Side-chain changes in a minibinder against Staphylococcus TsaE

The starting design is a 77-residue minibinder that rests two helices against its target, the tRNA threonylcarbamoyladenosine biosynthesis protein TsaE from Staphylococcus.

Target sequence: MIRINNLHEMDTFAAKLVSTLVTGDLILLNGDLGAGKTTLAQFIGKHLGVKRHINSPTFNIIKSYQGSKLKMHHMDCYRLEGMEEDLGFDEYFDDDGISIVEWSQFIQDLLPEEHLTIDIHIINEQERELSLNAQGKHYEAIKEAIENEYFID

Starting binder sequence: SERERRRIRLMLFATKYYNAIDDEEEQDAFDKFLEENFDEIEEILEEAEEIADKEGMSEEELQELFFKRLDEKLANQ

Backbone model:
Amino acid sequence: MIRINNLHEMDTFAAKLVSTLVTGDLILLNGDLGAGKTTLAQFIGKHLGVKRHINSPTFNIIKSYQGSKLKMHHMDCYRLEGMEEDLGFDEYFDDDGISIVEWSQFIQDLLPEEHLTIDIHIINEQERELSLNAQGKHYEAIKEAIENEYFID
Amino acid sequence: SERERRRIRLMLFATKYYNAIDDEEEQDAFDKFLEENFDEIEEILEEAEEIADKEGMSEEELQELFFKRLDEKLANQ
Repeated sequence: MIRINNLHEMDTFAAKLVSTLVTGDLILLNGDLGAGKTTLAQFIGKHLGVKRHINSPTFNIIKSYQGSKLKMHHMDCYRLEGMEEDLGFDEYFDDDGISIVEWSQFIQDLLPEEHLTIDIHIINEQERELSLNAQGKHYEAIKEAIENEYFID
Repeated sequence: SERERRRIRLMLFATKYYNAIDDEEEQDAFDKFLEENFDEIEEILEEAEEIADKEGMSEEELQELFFKRLDEKLANQ
């Protein structure tokens, strides 16, 4: 569990995460409404070098952004509950850049098996706790690298 | 439902259209246009779907037809 006491610490976490990412990486953001999924996505985009304002998609499920380091595909699957068809998400997962997915449970069957999940737990208005869950050896290495930054003594 | 399926297809086609736009200001303008005109755009897709069914079009051919009609709608703004 990584403790985040304020937005500055969330920004710092995003910087550390981005330093571990390479093209093709998939990050799932979990948390209740208001947990800070979109805020974390915005900080990740900032550290990827995206200059443009990052908003959750509304009617276009995915917004792609060009950063100075990598592209970012920001996906919000909230409106996709009940989807039964292959909708071409692999085009974005296989594309250059990284994929950040909010509400991924609504496309669970379409997700690549290997990914990093970040669970954002609300402690109070300003504080969060982050849990990292890795699926696949590549993402286990990312998790270990990040946790070593927070738990080195 | 058939309307829910059409709305999901619309969202995916709109995603592809949006991400194909090179200019960021034009992307923002399209995003706003989509939000303000969703029902009309949904109707454009419905009409394209009827043609696609009659002519046996693939999903790709339907998408191309829809994009062409969307281009025409935007050009008349």

The binder's first helix hydrogen-bonds to the target's backbone from Ile61 to Ser64, packs against the loop holding Met83 and Leu87, and forms a salt bridge with Glu91. Its second helix covers the target's Phe59 and pairs acidic side chains with Arg52 and Lys63. Structures and outcomes alike come from a model's assessment of each predicted interface, not from measurement. Every design modifies the reference, the best binder so far, and is compared with it.

1. Y18W replaces a first-helix tyrosine that hydrogen-bonds to the target's Arg52 and packs on Lys63. The design ranks better and becomes the reference. Tryptophan gives up the hydrogen bond but lies against the target's Arg52, Lys63 and Tyr65. Its broader ring probably suits a surface formed by long basic side chains and an aromatic neighbour.

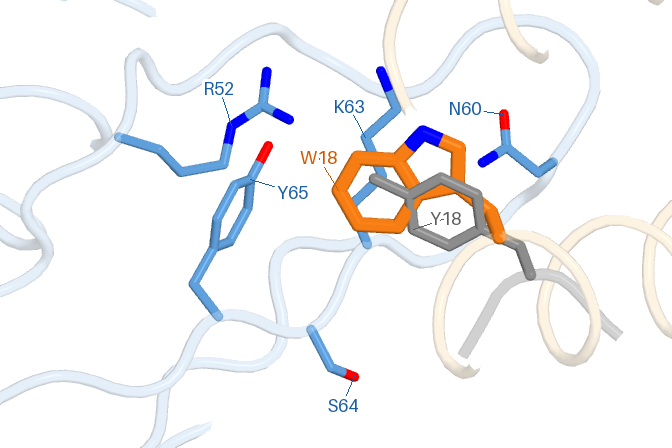
Y18W is shown with the old side chain in gray, the new in orange, and target residues including Arg52, Lys63 and Tyr65 in blue. Here and below, any dashes link polar atoms that lie close in one sampled model; a bond that most other predictions lack is treated as absent in the text.

2. W18D puts aspartate in place of the ring that covers the target's Arg52, Lys63 and Tyr65. By the model, this binder is far less likely to bind, and no reliable placement emerges. Despite the positive charges nearby, a short acid seems a poor substitute for aromatic surface.

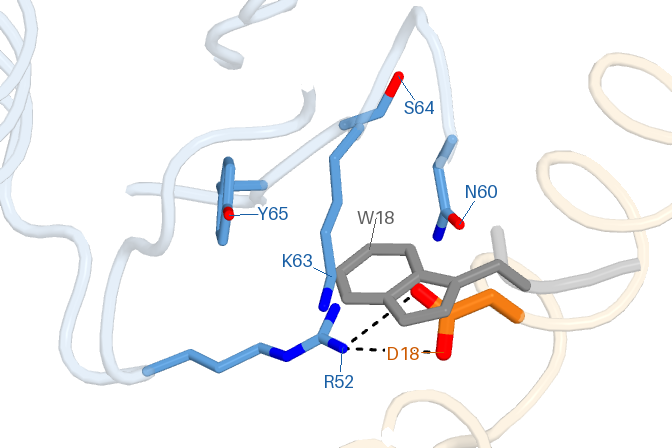
W18D is shown beside the target's Arg52, Lys63 and Tyr65.

3. F38P changes a second-helix phenylalanine that rests on the target's Phe59. The ranking is essentially unchanged, and the reference stays. Proline still touches Phe59, suggesting that a smaller nonpolar contact suffices here, even from a residue that often disturbs helices.

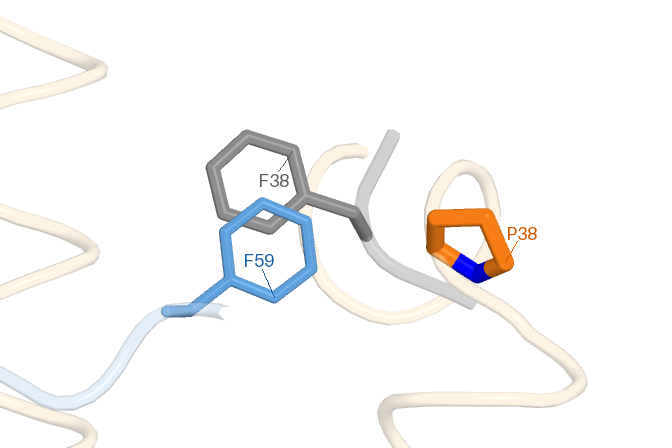
F38P is shown with the target's Phe59.

4. L12W and Q27N alter a first-helix leucine that packs on the target's Leu87 and a second-helix glutamine that hydrogen-bonds to Arg52. The pair is predicted to boost binding greatly, and both changes enter the reference. Trp12 spreads across the target's Ile62, Leu87, Gly88, Phe89 and Tyr92 and hydrogen-bonds to the Leu87 backbone. Asn27 keeps the bond to Arg52 and adds packing, while the binder's Asp28 loses its salt bridge there. Fuller coverage of the hydrophobic patch is a plausible explanation, although neither change is tested alone.

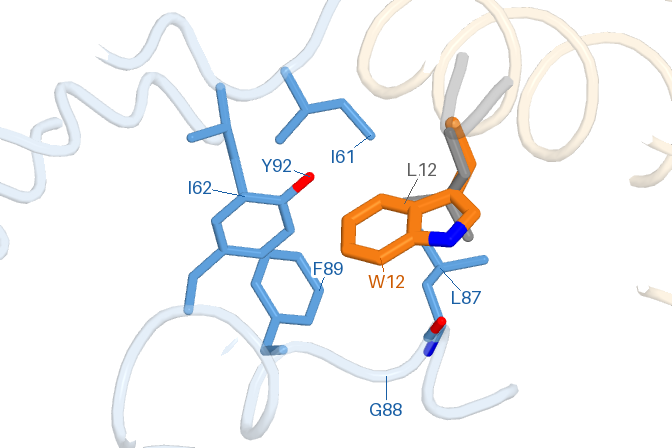
L12W is shown among the target's Ile62, Leu87, Gly88, Phe89 and Tyr92.

5. A14F enlarges a first-helix alanine that sits against the target's Asn60. Binding is predicted to be much weaker. The phenylalanine contacts the target's Phe59 instead, and the salt bridge from binder Lys16 to target Glu91 disappears. The ring may be too bulky for the helix to keep its seat.

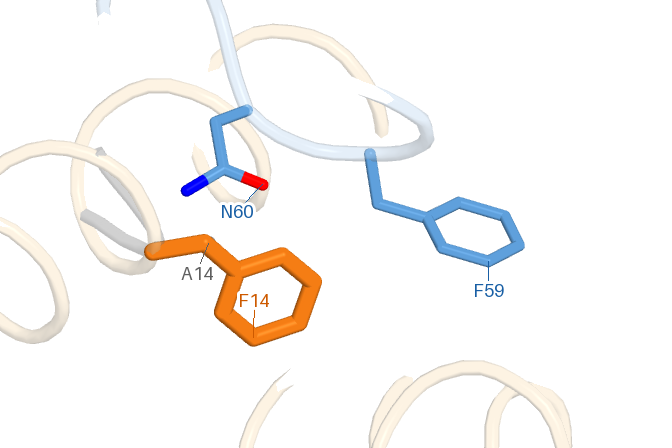
A14F is shown near the target's Phe59 and Asn60.

6. K16R and E24D both preserve charge. The binder's Lys16 pairs with the target's Glu91, while Glu24, in the second helix, packs on Arg52 and hydrogen-bonds to the His53 backbone. This design ranks far worse. Arg16 keeps the salt bridge and bonds to the target's Leu87 backbone, and Asp24 trades the His53 bond for a salt bridge with Arg52. Meanwhile the binder's Trp12 and Asn19 lose their backbone bonds to Leu87 and Ile62, respectively, which the new contacts apparently cannot offset.

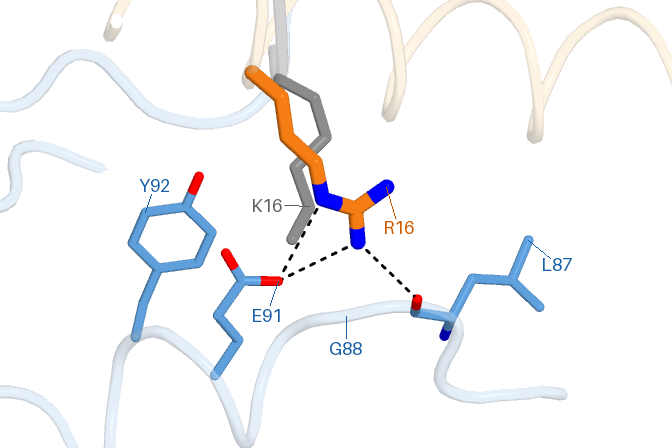
K16R is shown with the target's Leu87, Glu91 and Tyr92.

7. N19D accompanies E24D. The first-helix asparagine hydrogen-bonds to the target's backbone at Ile62 and Ser64, and the glutamate touches Arg52 and His53. The model finds binding far less likely. Asp19 leaves the strand for the target's Tyr92, and Asp24 merely packs on Arg52. Aspartate lacks asparagine's hydrogen-bond donor, which may explain the lost strand contacts, though the changes share the outcome.

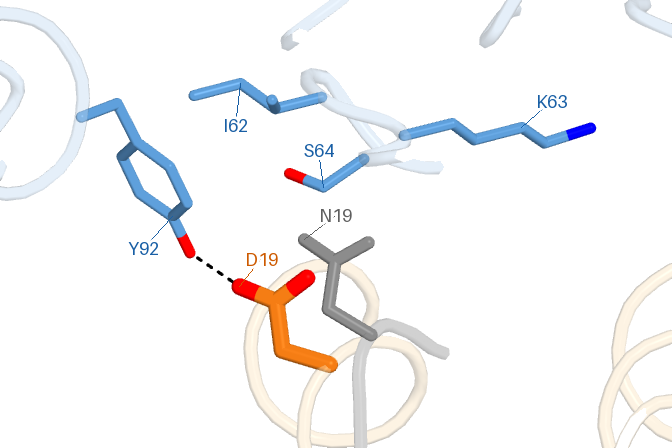
N19D is shown beside the target's Ile62, Ser64 and Tyr92.

8. T15Q and N19Y enlarge first-helix residues that bond to the target's backbone, Thr15 at Ile61 and Ile62, and Asn19 at Ile62 and Ser64. Predicted binding falls sharply, and the model cannot settle on an arrangement of the complex. Longer side chains may hold the helix away from the strand, but their separate effects are unknown.

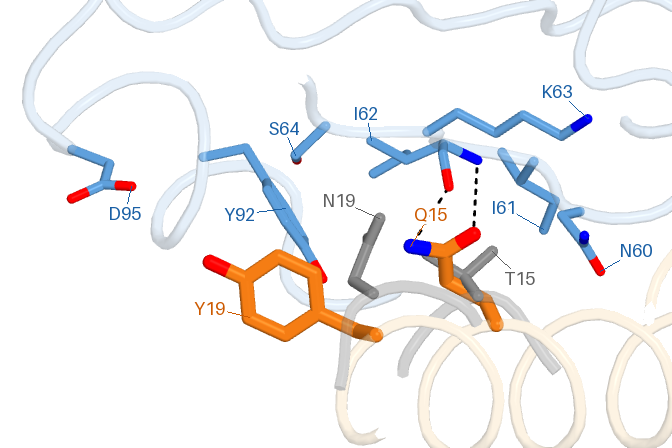
T15Q and N19Y are shown along the target's Ile61, Ile62, Lys63 and Ser64.

9. N19H exchanges the amide that bonds to the target's Ile62 and Ser64 backbone for an imidazole ring. The design ranks worse. Histidine bonds to Ser64 and packs on Ile62 and Tyr92, but neither it nor the binder's Thr15 retains a bond to the Ile62 backbone. Asparagine's compact pairing of donor and acceptor appears to fit this strand better.

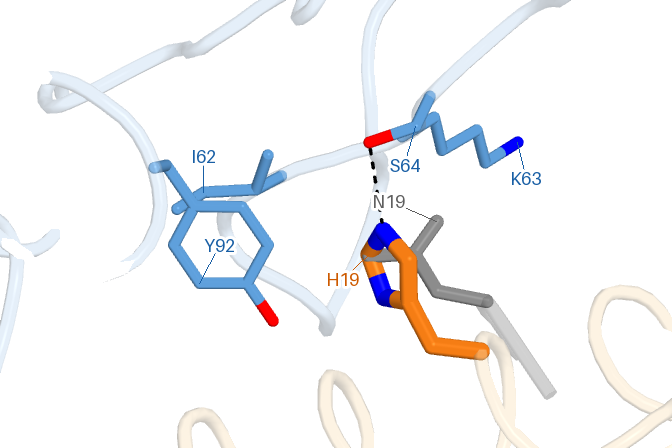
N19H is shown with the target's Ile62, Ser64 and Tyr92.

10. E24D, now alone, shortens the glutamate that packs on the target's Arg52 and reaches the His53 backbone. It is predicted to diminish binding. Aspartate gains a salt bridge with Arg52 but loses the backbone bond, so reach probably matters as well as charge. The drop is smaller than in designs 6 and 7, suggesting that K16R and N19D each add a cost.

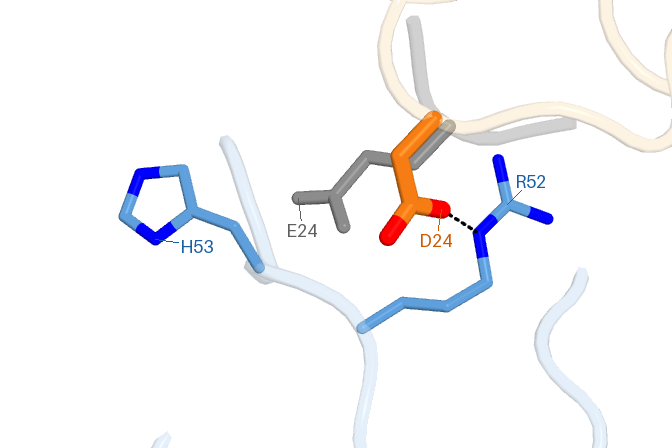
E24D is shown beside the target's Arg52 and His53.

11. K16F replaces the lysine paired with the target's Glu91 with an aromatic residue. The resulting binder is less likely to bind, by the model. Phenylalanine only grazes the target's Tyr92, so the salt bridge seems to be surrendered for little packing in return.

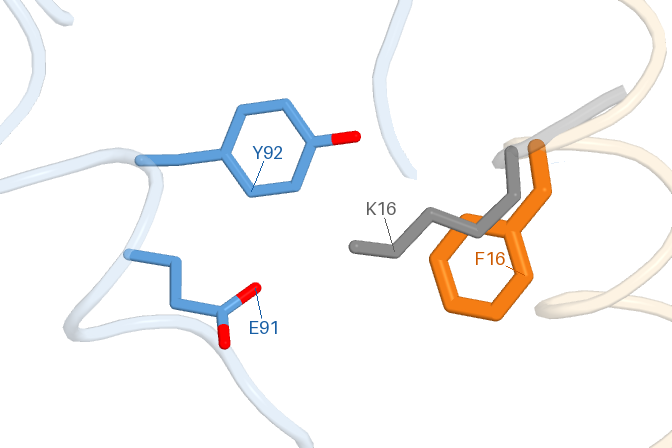
K16F is shown near the target's Glu91 and Tyr92.

12. W12Q substitutes glutamine for the tryptophan spanning the target's Ile62, Leu87, Gly88, Phe89 and Tyr92. The design is predicted to bind much more weakly. Gln12 touches only Leu87 and makes no bond to its backbone. A flexible polar chain presumably covers this patch poorly, supporting a major role for tryptophan in design 4.

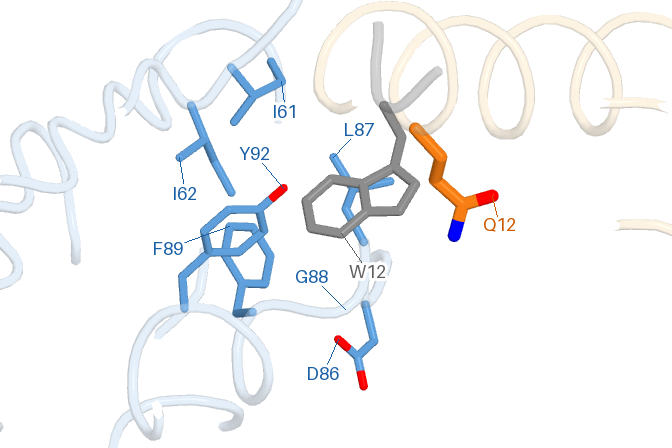
W12Q is shown among the target's Ile62, Leu87, Phe89 and Tyr92.

13. K16E reverses the charge facing the target's Glu91, while W18Y restores tyrosine where tryptophan packs on Lys63 and Tyr65. Together they rank far worse. Glu16 brings negative charge close to Glu91, and Tyr18 regains its bond to the target's Arg52 but loses Tyr65. Repulsion and reduced packing probably both contribute, consistent with designs 11 and 1.

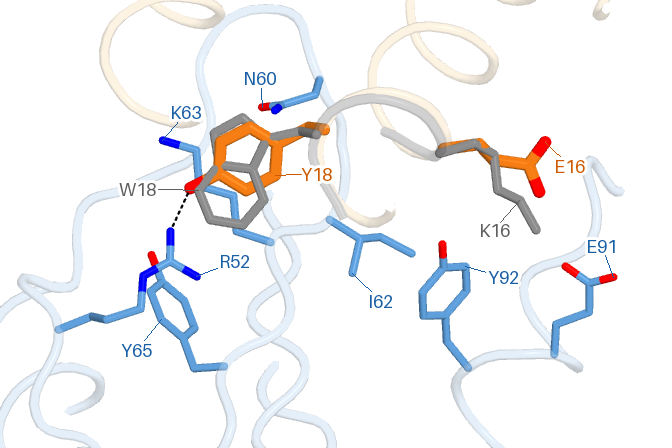
K16E and W18Y are shown with the target's Arg52, Lys63, Tyr65 and Glu91.

14. R7Y removes a first-helix arginine lying near the target's similarly charged Arg79. The model predicts weaker binding. Tyrosine hydrogen-bonds to Arg79 and packs on Phe59 and Met83, which looks favorable locally. Elsewhere, binder Thr15 loses its bond to target Ile62 and binder Glu35 leaves target Phe59, but the contacts offer no clear explanation.

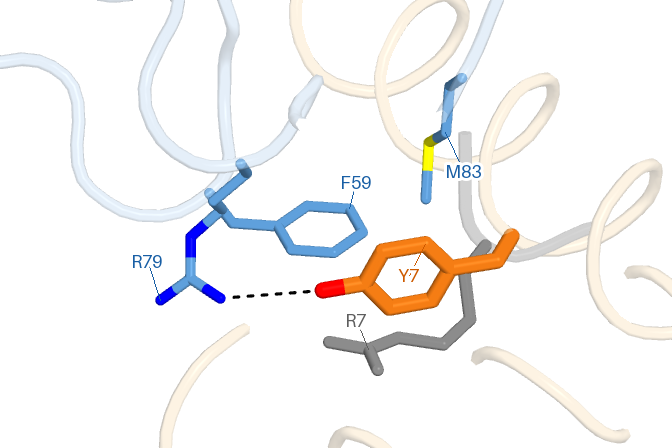
R7Y is shown with the target's Phe59, Arg79 and Met83.

15. D31T neutralizes a second-helix aspartate that forms a salt bridge with the target's Lys63. This design ranks worse. Threonine scarcely reaches the lysine and other contacts hold, pointing to the lost charge pair as the likely cause.

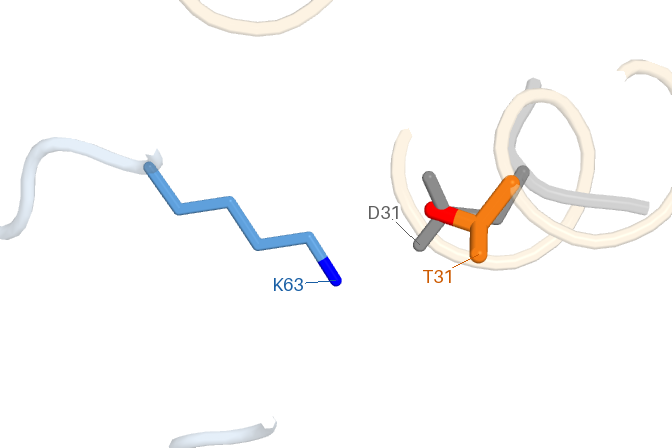
D31T is shown beside the target's Lys63.

16. L34F enlarges a second-helix leucine that packs on the target's Phe59. Predicted binding stays about level, and the reference is retained. Phenylalanine contacts the same residue, so either hydrophobic side chain seems adequate.

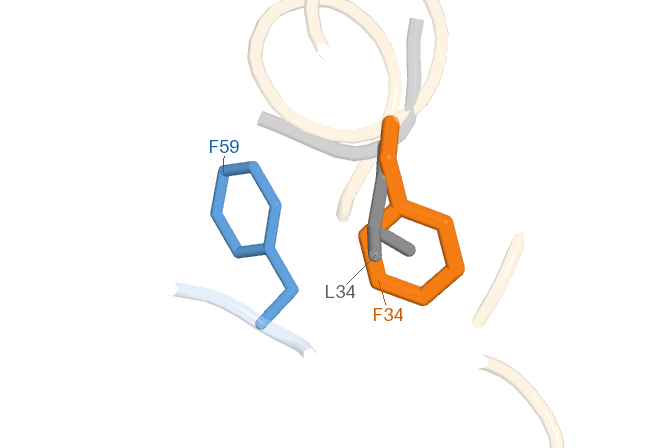
L34F is shown against the target's Phe59.

17. D31S and F38D change the binder's partners for the target's Lys63 and Phe59, respectively. The combination is predicted to diminish binding greatly. Serine only brushes Lys63, Asp38 finds no stable partner, and backbone bonds from the binder's Trp12, Thr15 and Asn19 are lost. Removing a charge pair and a nonpolar contact together may unsettle both helices.

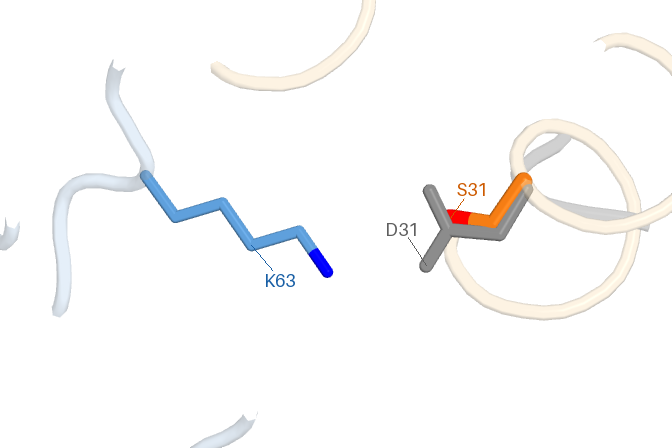
D31S is shown near the target's Lys63.

18. W12Y and D31Y place tyrosines where the binder covers the target's patch around Leu87 and pairs with Lys63. Binding becomes far less likely by the model, which yields no dependable geometry for the complex. A smaller ring and a missing charge could both matter, but the result cannot show whether tyrosine alone would serve at position 12.

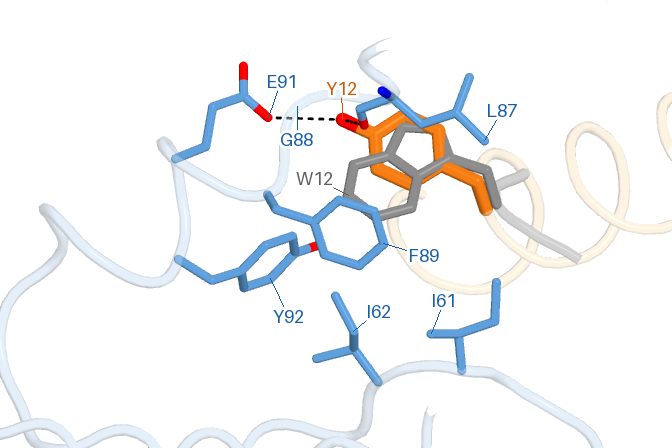
W12Y is shown among the target's Ile62, Leu87, Phe89 and Tyr92.

The best binder overall is design 4, carrying L12W, Y18W and Q27N. It ranks far better than the starting design, and the model is confident in its interface.

Final binder sequence: SERERRRIRLMWFATKYWNAIDDEEENDAFDKFLEENFDEIEEILEEAEEIADKEGMSEEELQELFFKRLDEKLANQ

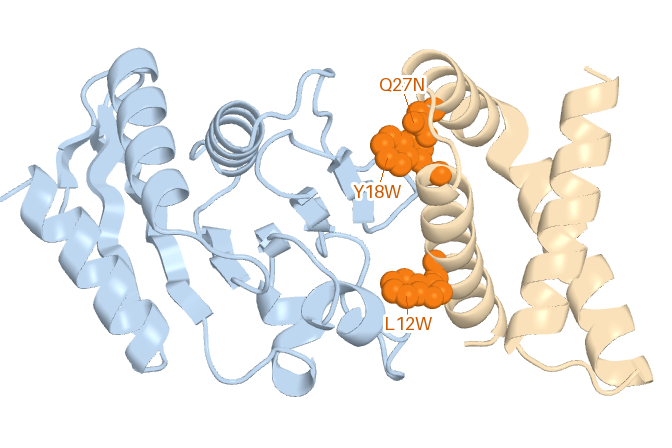
The final complex is shown with the target in pale blue, the binder in pale orange, and side chains that differ from the start as orange spheres.

The predictions favor a binder with tryptophan at position 12, covering the target's hydrophobic patch around Leu87, Phe89 and Tyr92, and another at 18, against Lys63 and Tyr65. Between and beside these rings they favor compact side chains: alanine at 14, and threonine at 15 and asparagine at 19 to bond with the target's backbone, although Thr15 is never varied alone. The preferred charged residues are the binder's Lys16 for the target's Glu91, Asp31 for Lys63, and Glu24, long enough to reach the His53 backbone. Binder positions 34 and 38 tolerate different nonpolar partners for the target's Phe59. The predictions argue against short or flexible polar replacements for the tryptophans, added bulk beside the strand, negative charge facing Glu91, and new contacts gained at the expense of existing backbone hydrogen bonds.